A minibinder against a bacterial DUF4364 domain-containing protein

The site on this DUF4364 domain-containing protein poses a twofold chemical problem. An exposed β-strand edge offers backbone groups that need hydrogen-bond partners, while the neighbouring helical surface presents nonpolar side chains with charged ones nearby. No experiment stands behind what follows: structures and changes in binding alike are computed.

Target sequence: MLQDPLTLYKLIVLYMLNRVNFPMTNAQVSDFILEKGYTNYLTLQQVINELAEAKMIVLETIRNRTHLAITPEGQETLRFFQNRINYAIKEEIDSYFRENEYVLRNEVSVLADYYYRAGTGEYEAHLVAKERGICLVDVRLSVPTEEIAESICENWQHKNQEIYKYLTEQLF

Starting binder: MRRFRFSLRIRYDSASGSVEVRLTFSSDGGHPRTITLHERLDDDSTSFLDILKAVLERARERLQ

Here is the predicted structure of the unmutated complex.
């Protein structure tokens, strides 16, 4: 890590993941890093893979989205070496999260996707609502058409809290 | 604040109006409960929320 030509980019990724208290997606991390021009996409994917191999982050793929979370090993490495990240980069990261943390958290806390299930010939909508990384609601709903699945996924963004409240009231 | 967790697996057949639901739910530190419901809904049930409300009313009746 220390003498590695990718060290700065590894520290930047660790800094981002440590700055928030939820797993970020590969797309969320990539969008910021590419927008700022710190490195290119292929180099960034190499950085992420090497961090995972070194157990400084964990990767989890949920509904075709790879989520990244820092480990205690990654936090310790960041603690020792974060002074190698110049202040301007730290401030850009901090400013980004100050402005966008709510939106980013919502993107990974309220999830809706649908998939075709060849075994049944139907679509399955998968709807998830989380709070602080804990899954509160997980719904898998089989429907006959893509149009219905799509509509349900769109409505989930607006209805998830009402549904959670309703479930709680009816079952507890 | 007590947290409640819900896992639902719902198969809905709009042609017949039938629905099968497997519902698992728990509170923090509590033992999870699982129920399976087979229900028939009115033809006019067209939204997920309507389906969910109908199913959960039946689930409440079974838990009492």
């Amino acid at each position: 890590m220390l003498q590695d030509p990718l060290t700065l980019y590894k520290l930047i990724v660790l800094y981002m993941l440590n700055r928030v208290n939820f797993p970020m997606t590969n797309a969320q991390v990539s969008d910021f890093i590419l927008e700022k021009g710190y490195t290119n996409y292929l180099t960034l994917q190499q950085v992420i893979n090497e961090l995972a191999e070194a157990k400084m982050i964990v990767l989890e793929t949920i509904r075709n989205r790879t989520h990244l979370a820092i480990t205690p090993e990654g936090q310790e490495t960041l603690r020792f070496f974060q002074n190698r990240i110049n202040y301007a980069i730290k401030e850009e990261i901090d400013s980004y999260f100050r402005e966008n943390e709510y939106v980013l958290r919502n993107e990974v806390s309220v999830l809706a996707d649908y998939y075709y299930r060849a075994g049944t010939g139907e679509y399955e909508a998968h709807l998830v609502a989380k709070e602080r990384g804990i899954c509160l609601v997980d719904v898998r709903l089989s429907v006959p058409t893509e149009e219905i699945a799509e509509s349900i996924c769109e409505n989930w963004q607006h209805k998830n809290q009402e549904i959670y409240k309703y479930l709680t009231e009816q079952l507890f | 604040m007590r947290r409640f967790r819900f896992s639902l697996r719902i198969r809905y057949d709009s042609a017949s109006g039938s629905v099968e639901v497997r519902l698992t739910f728990s509170s923090d530190g509590g033992h999870p409960r699982t129920i399976t419901l087979h229900e028939r809904l009115d033809d006019d049930s067209t939204s997920f929320l309507d389906i969910l409300k109908a199913v959960l009313e039946r689930a409440r009746e079974r838990l009492q």

The binder has 64 residues, so all numbers above 100 belong to the target. At the outset, F6, L8 and I10 of the binder's first strand pair with target L136 to S142. Its second strand meets L171 and F172, and its helix lies against I163 and Y166. Each variant is made from the running best and compared with it.

(1) L8I+F48L scores above the starting design and becomes the running best. I8 preserves the backbone hydrogen bonds to D138 and R140 and the contacts with V139 and L167. In the helix, L48 retains V139, W156 and I163 but gives up L127, L141 and I152, while L49 gains E162 and Y166. Isoleucine's preference for strands or a better-seated helix could be responsible.

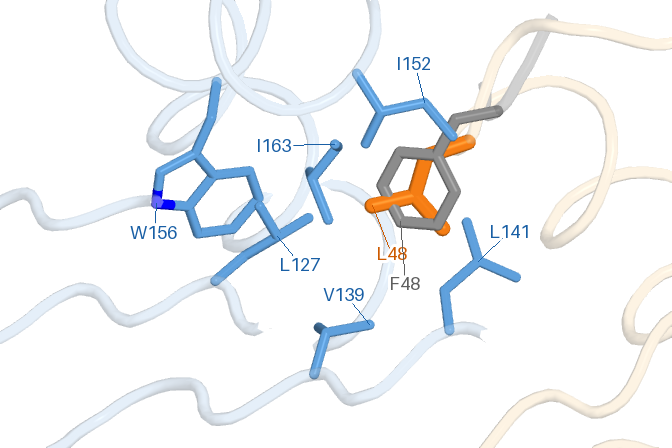
F48L beside target V139, W156 and I163, with the old side chain gray, the new one orange and target residues blue. Each close-up shows one of several predicted models, with close polar atoms joined by dashes; the discussion ignores those that don't recur across predictions.

(2) Y12R+L48A+L52A is predicted to impair binding greatly. R12 lies against S142, which tyrosine only grazed. A48 trades V139, W156 and I163 for L141 alone, A52 makes no lasting contact, and L49 leaves E162 and Y166. Two alanines probably leave the helix face underfilled.

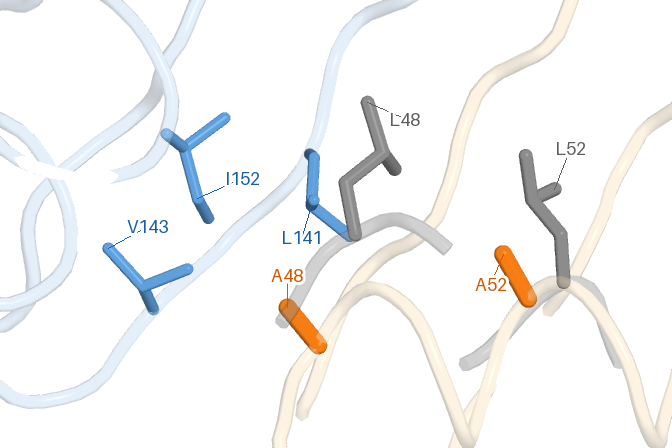
L48A+L52A near target L141, V143 and I152, with the old binder superposed on the new pose.

(3) R3K+I8L+L48K scores below the running best. Loop residue K3 forms a salt bridge with E131, but L8 keeps only its backbone pairing, and K48 abandons the nonpolar patch to brush S142. That patch offers no partner for a charge, a likely cost.

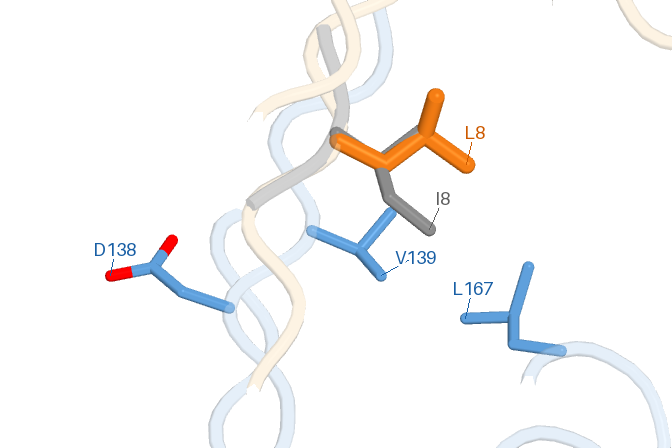
I8L with target D138, V139 and L167.

(4) R5Y+S7N+L23I+S45G is predicted to improve binding, and all four swaps are carried forward. On the first strand, Y5 rests on L136 where arginine met I134, and N7 remains only marginally near D138. I23 keeps the second strand's contact with L171, loop position 45 stays off the target, and L52 gains L167. Better nonpolar packing is plausible, though no swap can be credited alone.

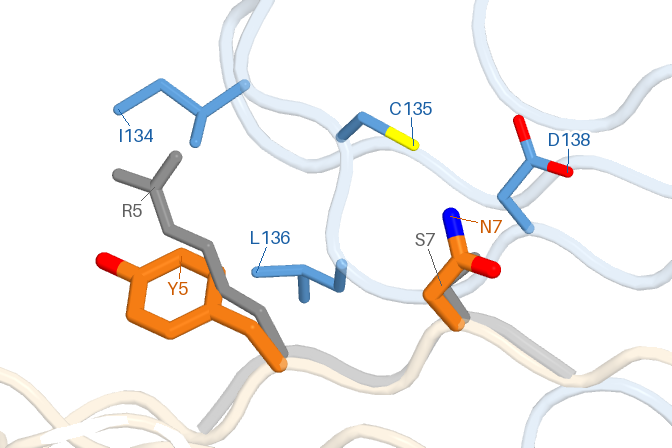
R5Y+S7N alongside target I134, L136 and D138.

(5) R3F+I23P+L49V falls far below the running best, and the binder cannot be placed reliably. Previously R3 touched L136, I23 touched L171, and L49 spanned E162, I163 and Y166. Proline lacks a backbone NH and may disrupt the second strand, but there are no new contacts to confirm this.

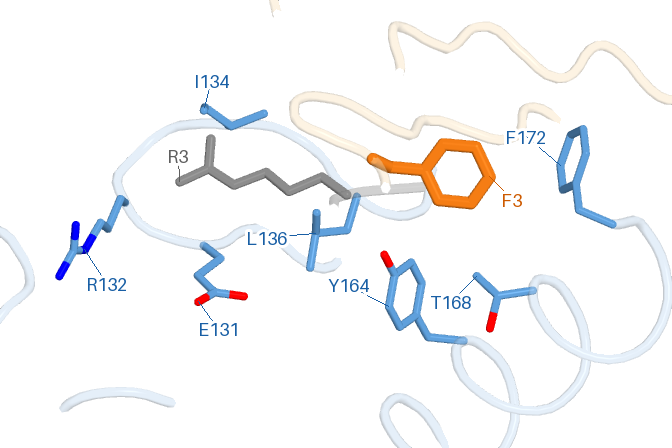
R3F near target E131, I134 and L136.

(6) F6Y+R60F is predicted to impair binding. Y6 keeps the strand pairing and hydrogen-bonds to T168. F60 exchanges arginine's hydrogen bond to Q170 for packing against Y166, Q170 and L171, and K53 gains a salt bridge with E162. However, I23 loses L171 and L48 loses V139 and W156, suggesting that the additions disturb the nonpolar fit.

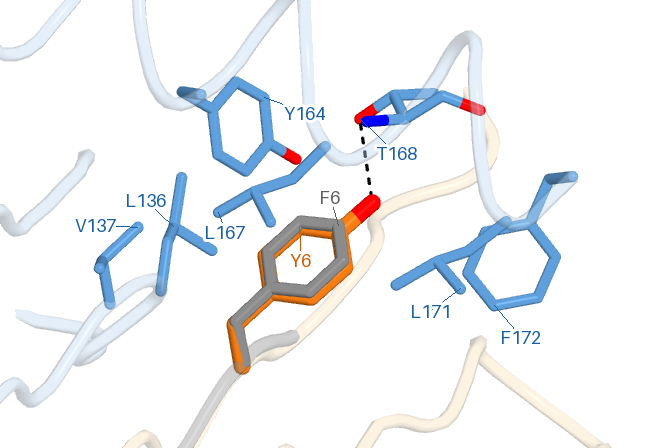
F6Y among target Y164, L167, T168, L171 and F172.

(7) With I8R+I10E, the design scores far below the running best and has no dependable bound arrangement. Both isoleucines paired with the target strand, I8 contacting V139 and L167 and I10 contacting L141. Placing charges against these hydrocarbon side chains probably costs hydration that nothing repays.

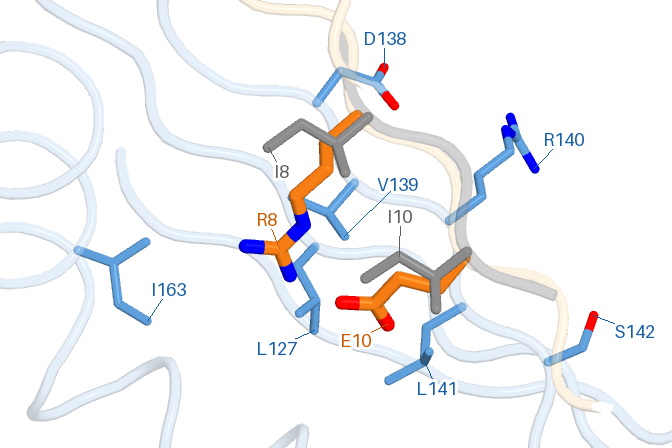
I8R+I10E near target V139, R140 and L141, with the variant superposed on the earlier pose.

(8) I8L+F25Y+L56Y is predicted to impair binding severely, leaving the binder's position uncertain. The swaps replace side chains that met V139 and L167 (I8), L171 and F172 (F25), and Q170 (L56). The starting design accommodated L8, so suspicion falls more on the tyrosines' added bulk and hydroxyls, or on the combination.

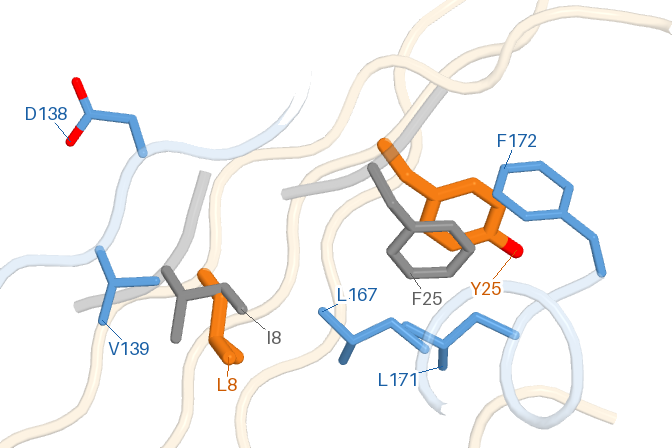
I8L+F25Y near target V139, L167, L171 and F172, overlaid on the earlier pose.

(9) F4Y+Y5R+N7D+L52I scores below the running best. Y4 keeps its backbone hydrogen bond to Y164 and adds packing there, while D7 hardly engages D138. R5 returns from L136 to I134, I52 adds Y166 to L167, and I23 loses L171. The lost nonpolar contacts may matter more than the new ones.

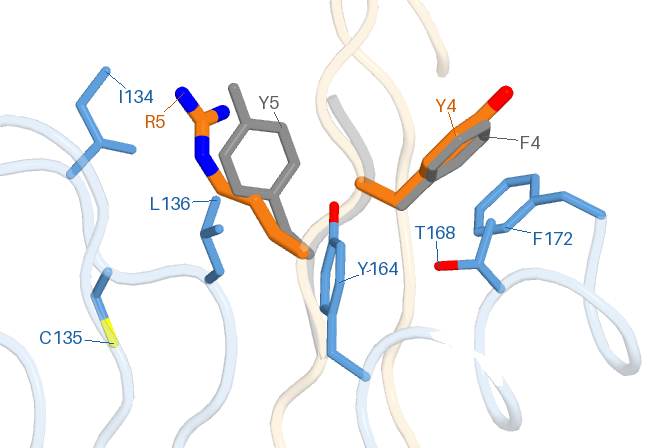
F4Y+Y5R with target I134, L136, Y164 and F172.

(10) For R3Y+I10M+R60M, the prediction is impaired binding. Y3 spreads from L136 onto E131 and I134, and M10 reproduces isoleucine's pairing and L141 contact. M60 cannot supply the hydrogen bond to Q170, and the helix also loses contacts through L48, L52 and L56. A looser helix is a possible cause.

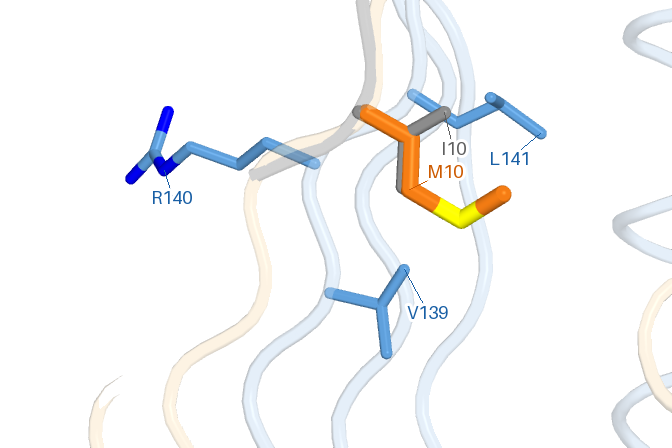
I10M beside target V139, R140 and L141.

(11) R9L+I10E+S27A+R60L scores far below the running best. L9 removes a like-charge approach to R140, A27 still touches F172, and L60 forfeits the hydrogen bond to Q170. E10 keeps the strand pairing and hydrogen-bonds to the S142 backbone, but sets a carboxylate against L141. As in variant 7, that mismatch may contribute.

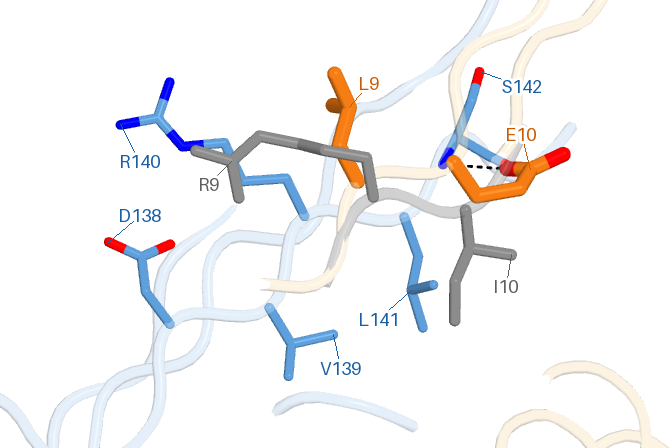
I10E+R9L along target D138 to S142.

(12) R9Y+L49E is predicted to impair binding. Y9 stays against R140 without arginine's repulsion. E49 forms a salt bridge with K159, yet sits near the like-charged E162 and relinquishes leucine's packing against I163 and Y166. I23, L48 and L52 also shed contacts, so the ion pair appears to be poor compensation.

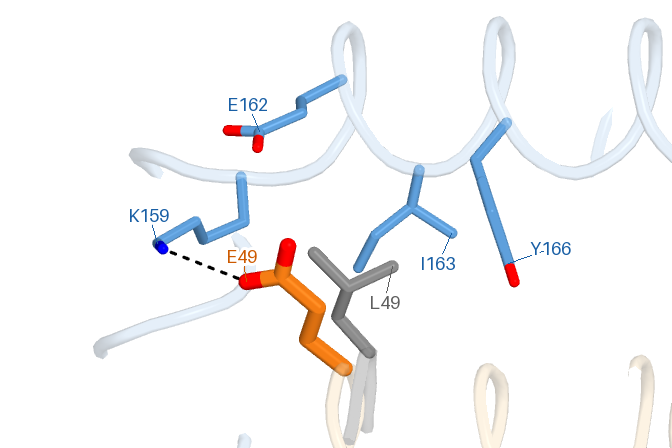
L49E with target K159, E162, I163 and Y166.

(13) F4Y+N7D scores level with the running best and is not retained. Y4 again adds packing against Y164 while keeping T168 and F172, and D7, like asparagine, scarcely reaches D138. Since this pair is neutral, the decline in variant 9 points to Y5R, L52I or both.

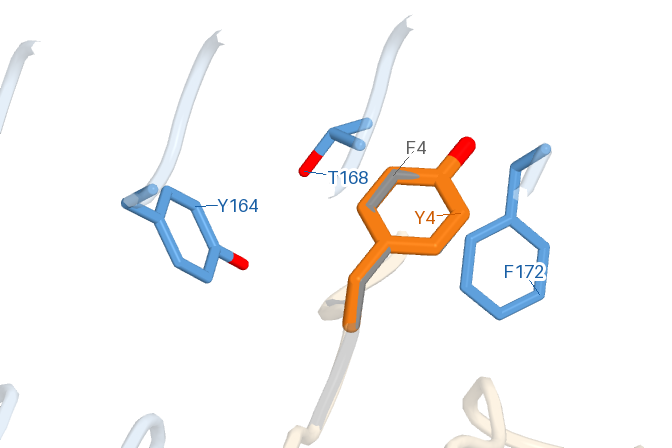
F4Y beside target Y164, T168 and F172.

(14) F25I+T46Y+L48M+L49I is predicted to impair binding substantially. I25 still meets L171 and F172, and loop position 46 remains clear of the target. M48 exchanges W156 for L127, I49 loses Y166, and I23, S27 and L52 lose their partners. All three interface swaps stay nonpolar, which suggests that shape matters too.

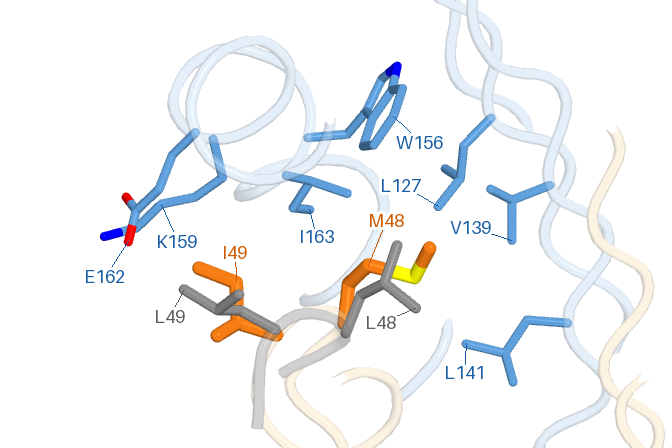
L48M+L49I near target L127, V139, W156, E162 and I163.

(15) F4Y+G29S+L56T scores below the running best. Y4 matches phenylalanine's contacts, and loop position 29 stays out of contact. T56 leaves Q170 to hydrogen-bond with Y166, while L48 loses V139. A small, β-branched polar residue may suit this helix position poorly, although G29S cannot be excluded.

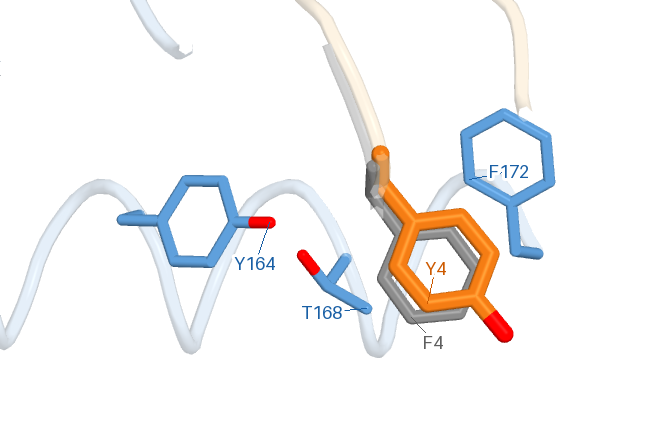
F4Y with target Y164, T168 and F172.

(16) F4Y+D44P+E57D scores above the running best and replaces it. Y4 keeps the existing contacts, whereas positions 44 and 57 are new to the interface. P44 lies against P144 and I148, perhaps also stiffening its loop, and D57 hydrogen-bonds to Y166 from the helix. Given variant 13, the gain probably comes from one or both of these.

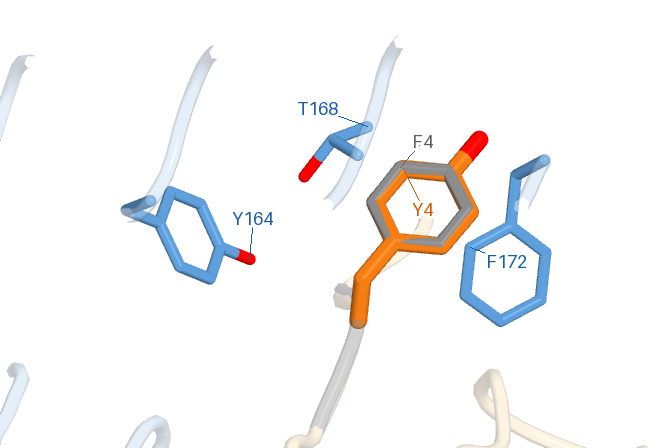
F4Y next to target Y164, T168 and F172.

(17) Y4W+F6D+Y12E+D57P is predicted to impair binding sharply, and no trustworthy placement emerges. Y4 had met T168 and F172, Y12 was peripheral, and D57 bonded to Y166. F6 had nestled among V137, Y164, L167, T168, L171 and F172. A carboxylate in that largely nonpolar pocket and a proline within the helix are both likely liabilities.

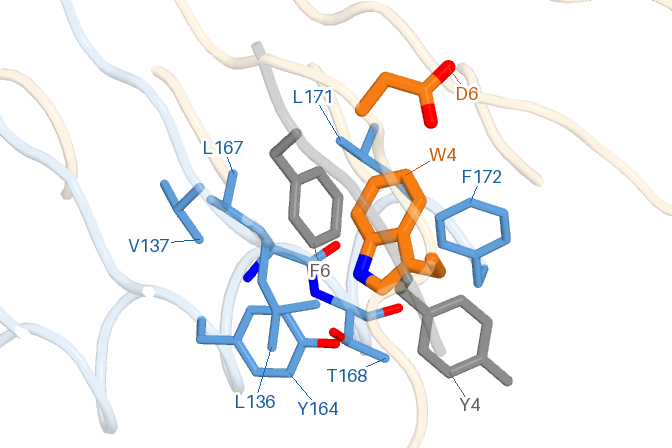
F6D+Y4W near target Y164, L167, L171 and F172, with the variant overlaid on the earlier pose.

The best design overall is variant 16, carrying F4Y+R5Y+S7N+L8I+L23I+D44P+S45G+F48L+E57D. It scores far above the start, and its interface is predicted with confidence.

Final binder: MRRYYFNIRIRYDSASGSVEVRITFSSDGGHPRTITLHERLDDPGTSLLDILKAVLDRARERLQ

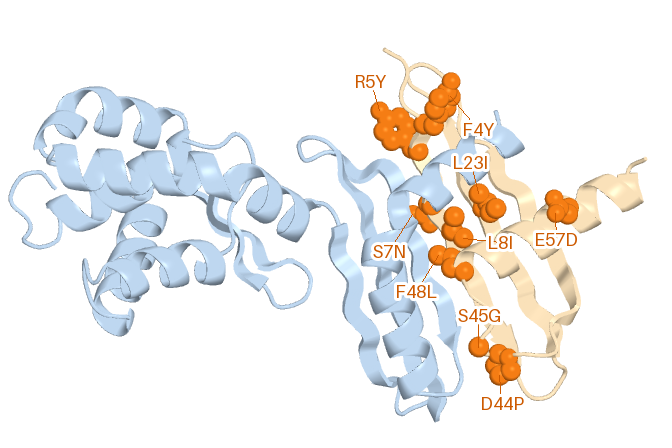
The final complex, with the target pale blue, the binder pale orange and side chains that differ from the start shown as orange spheres.

For this target, the predictions favor a binder strand paired with L136 to S142 and bearing nonpolar side chains: phenylalanine at 6 for the pocket around L167 and L171, and isoleucines at 8 and 10 for V139 and L141. Aromatic residues at 4 and 5 cover F172 and L136, while I23 and F25 cover L171 and F172. On the helix, they favor leucines at 48, 49, 52 and 56, with hydrogen-bonding partners at the rim, D57 for Y166 and R60 for Q170. Proline suits loop position 44, facing P144 and I148.

The predictions disfavor charges at 6, 8, 10, 48 and 49, alanines on the helix face, loss of R60, and proline within a strand or helix. These inferences come from combined swaps, but one pattern recurs: an added salt bridge or hydrogen bond does not rescue a variant that gives up nonpolar packing.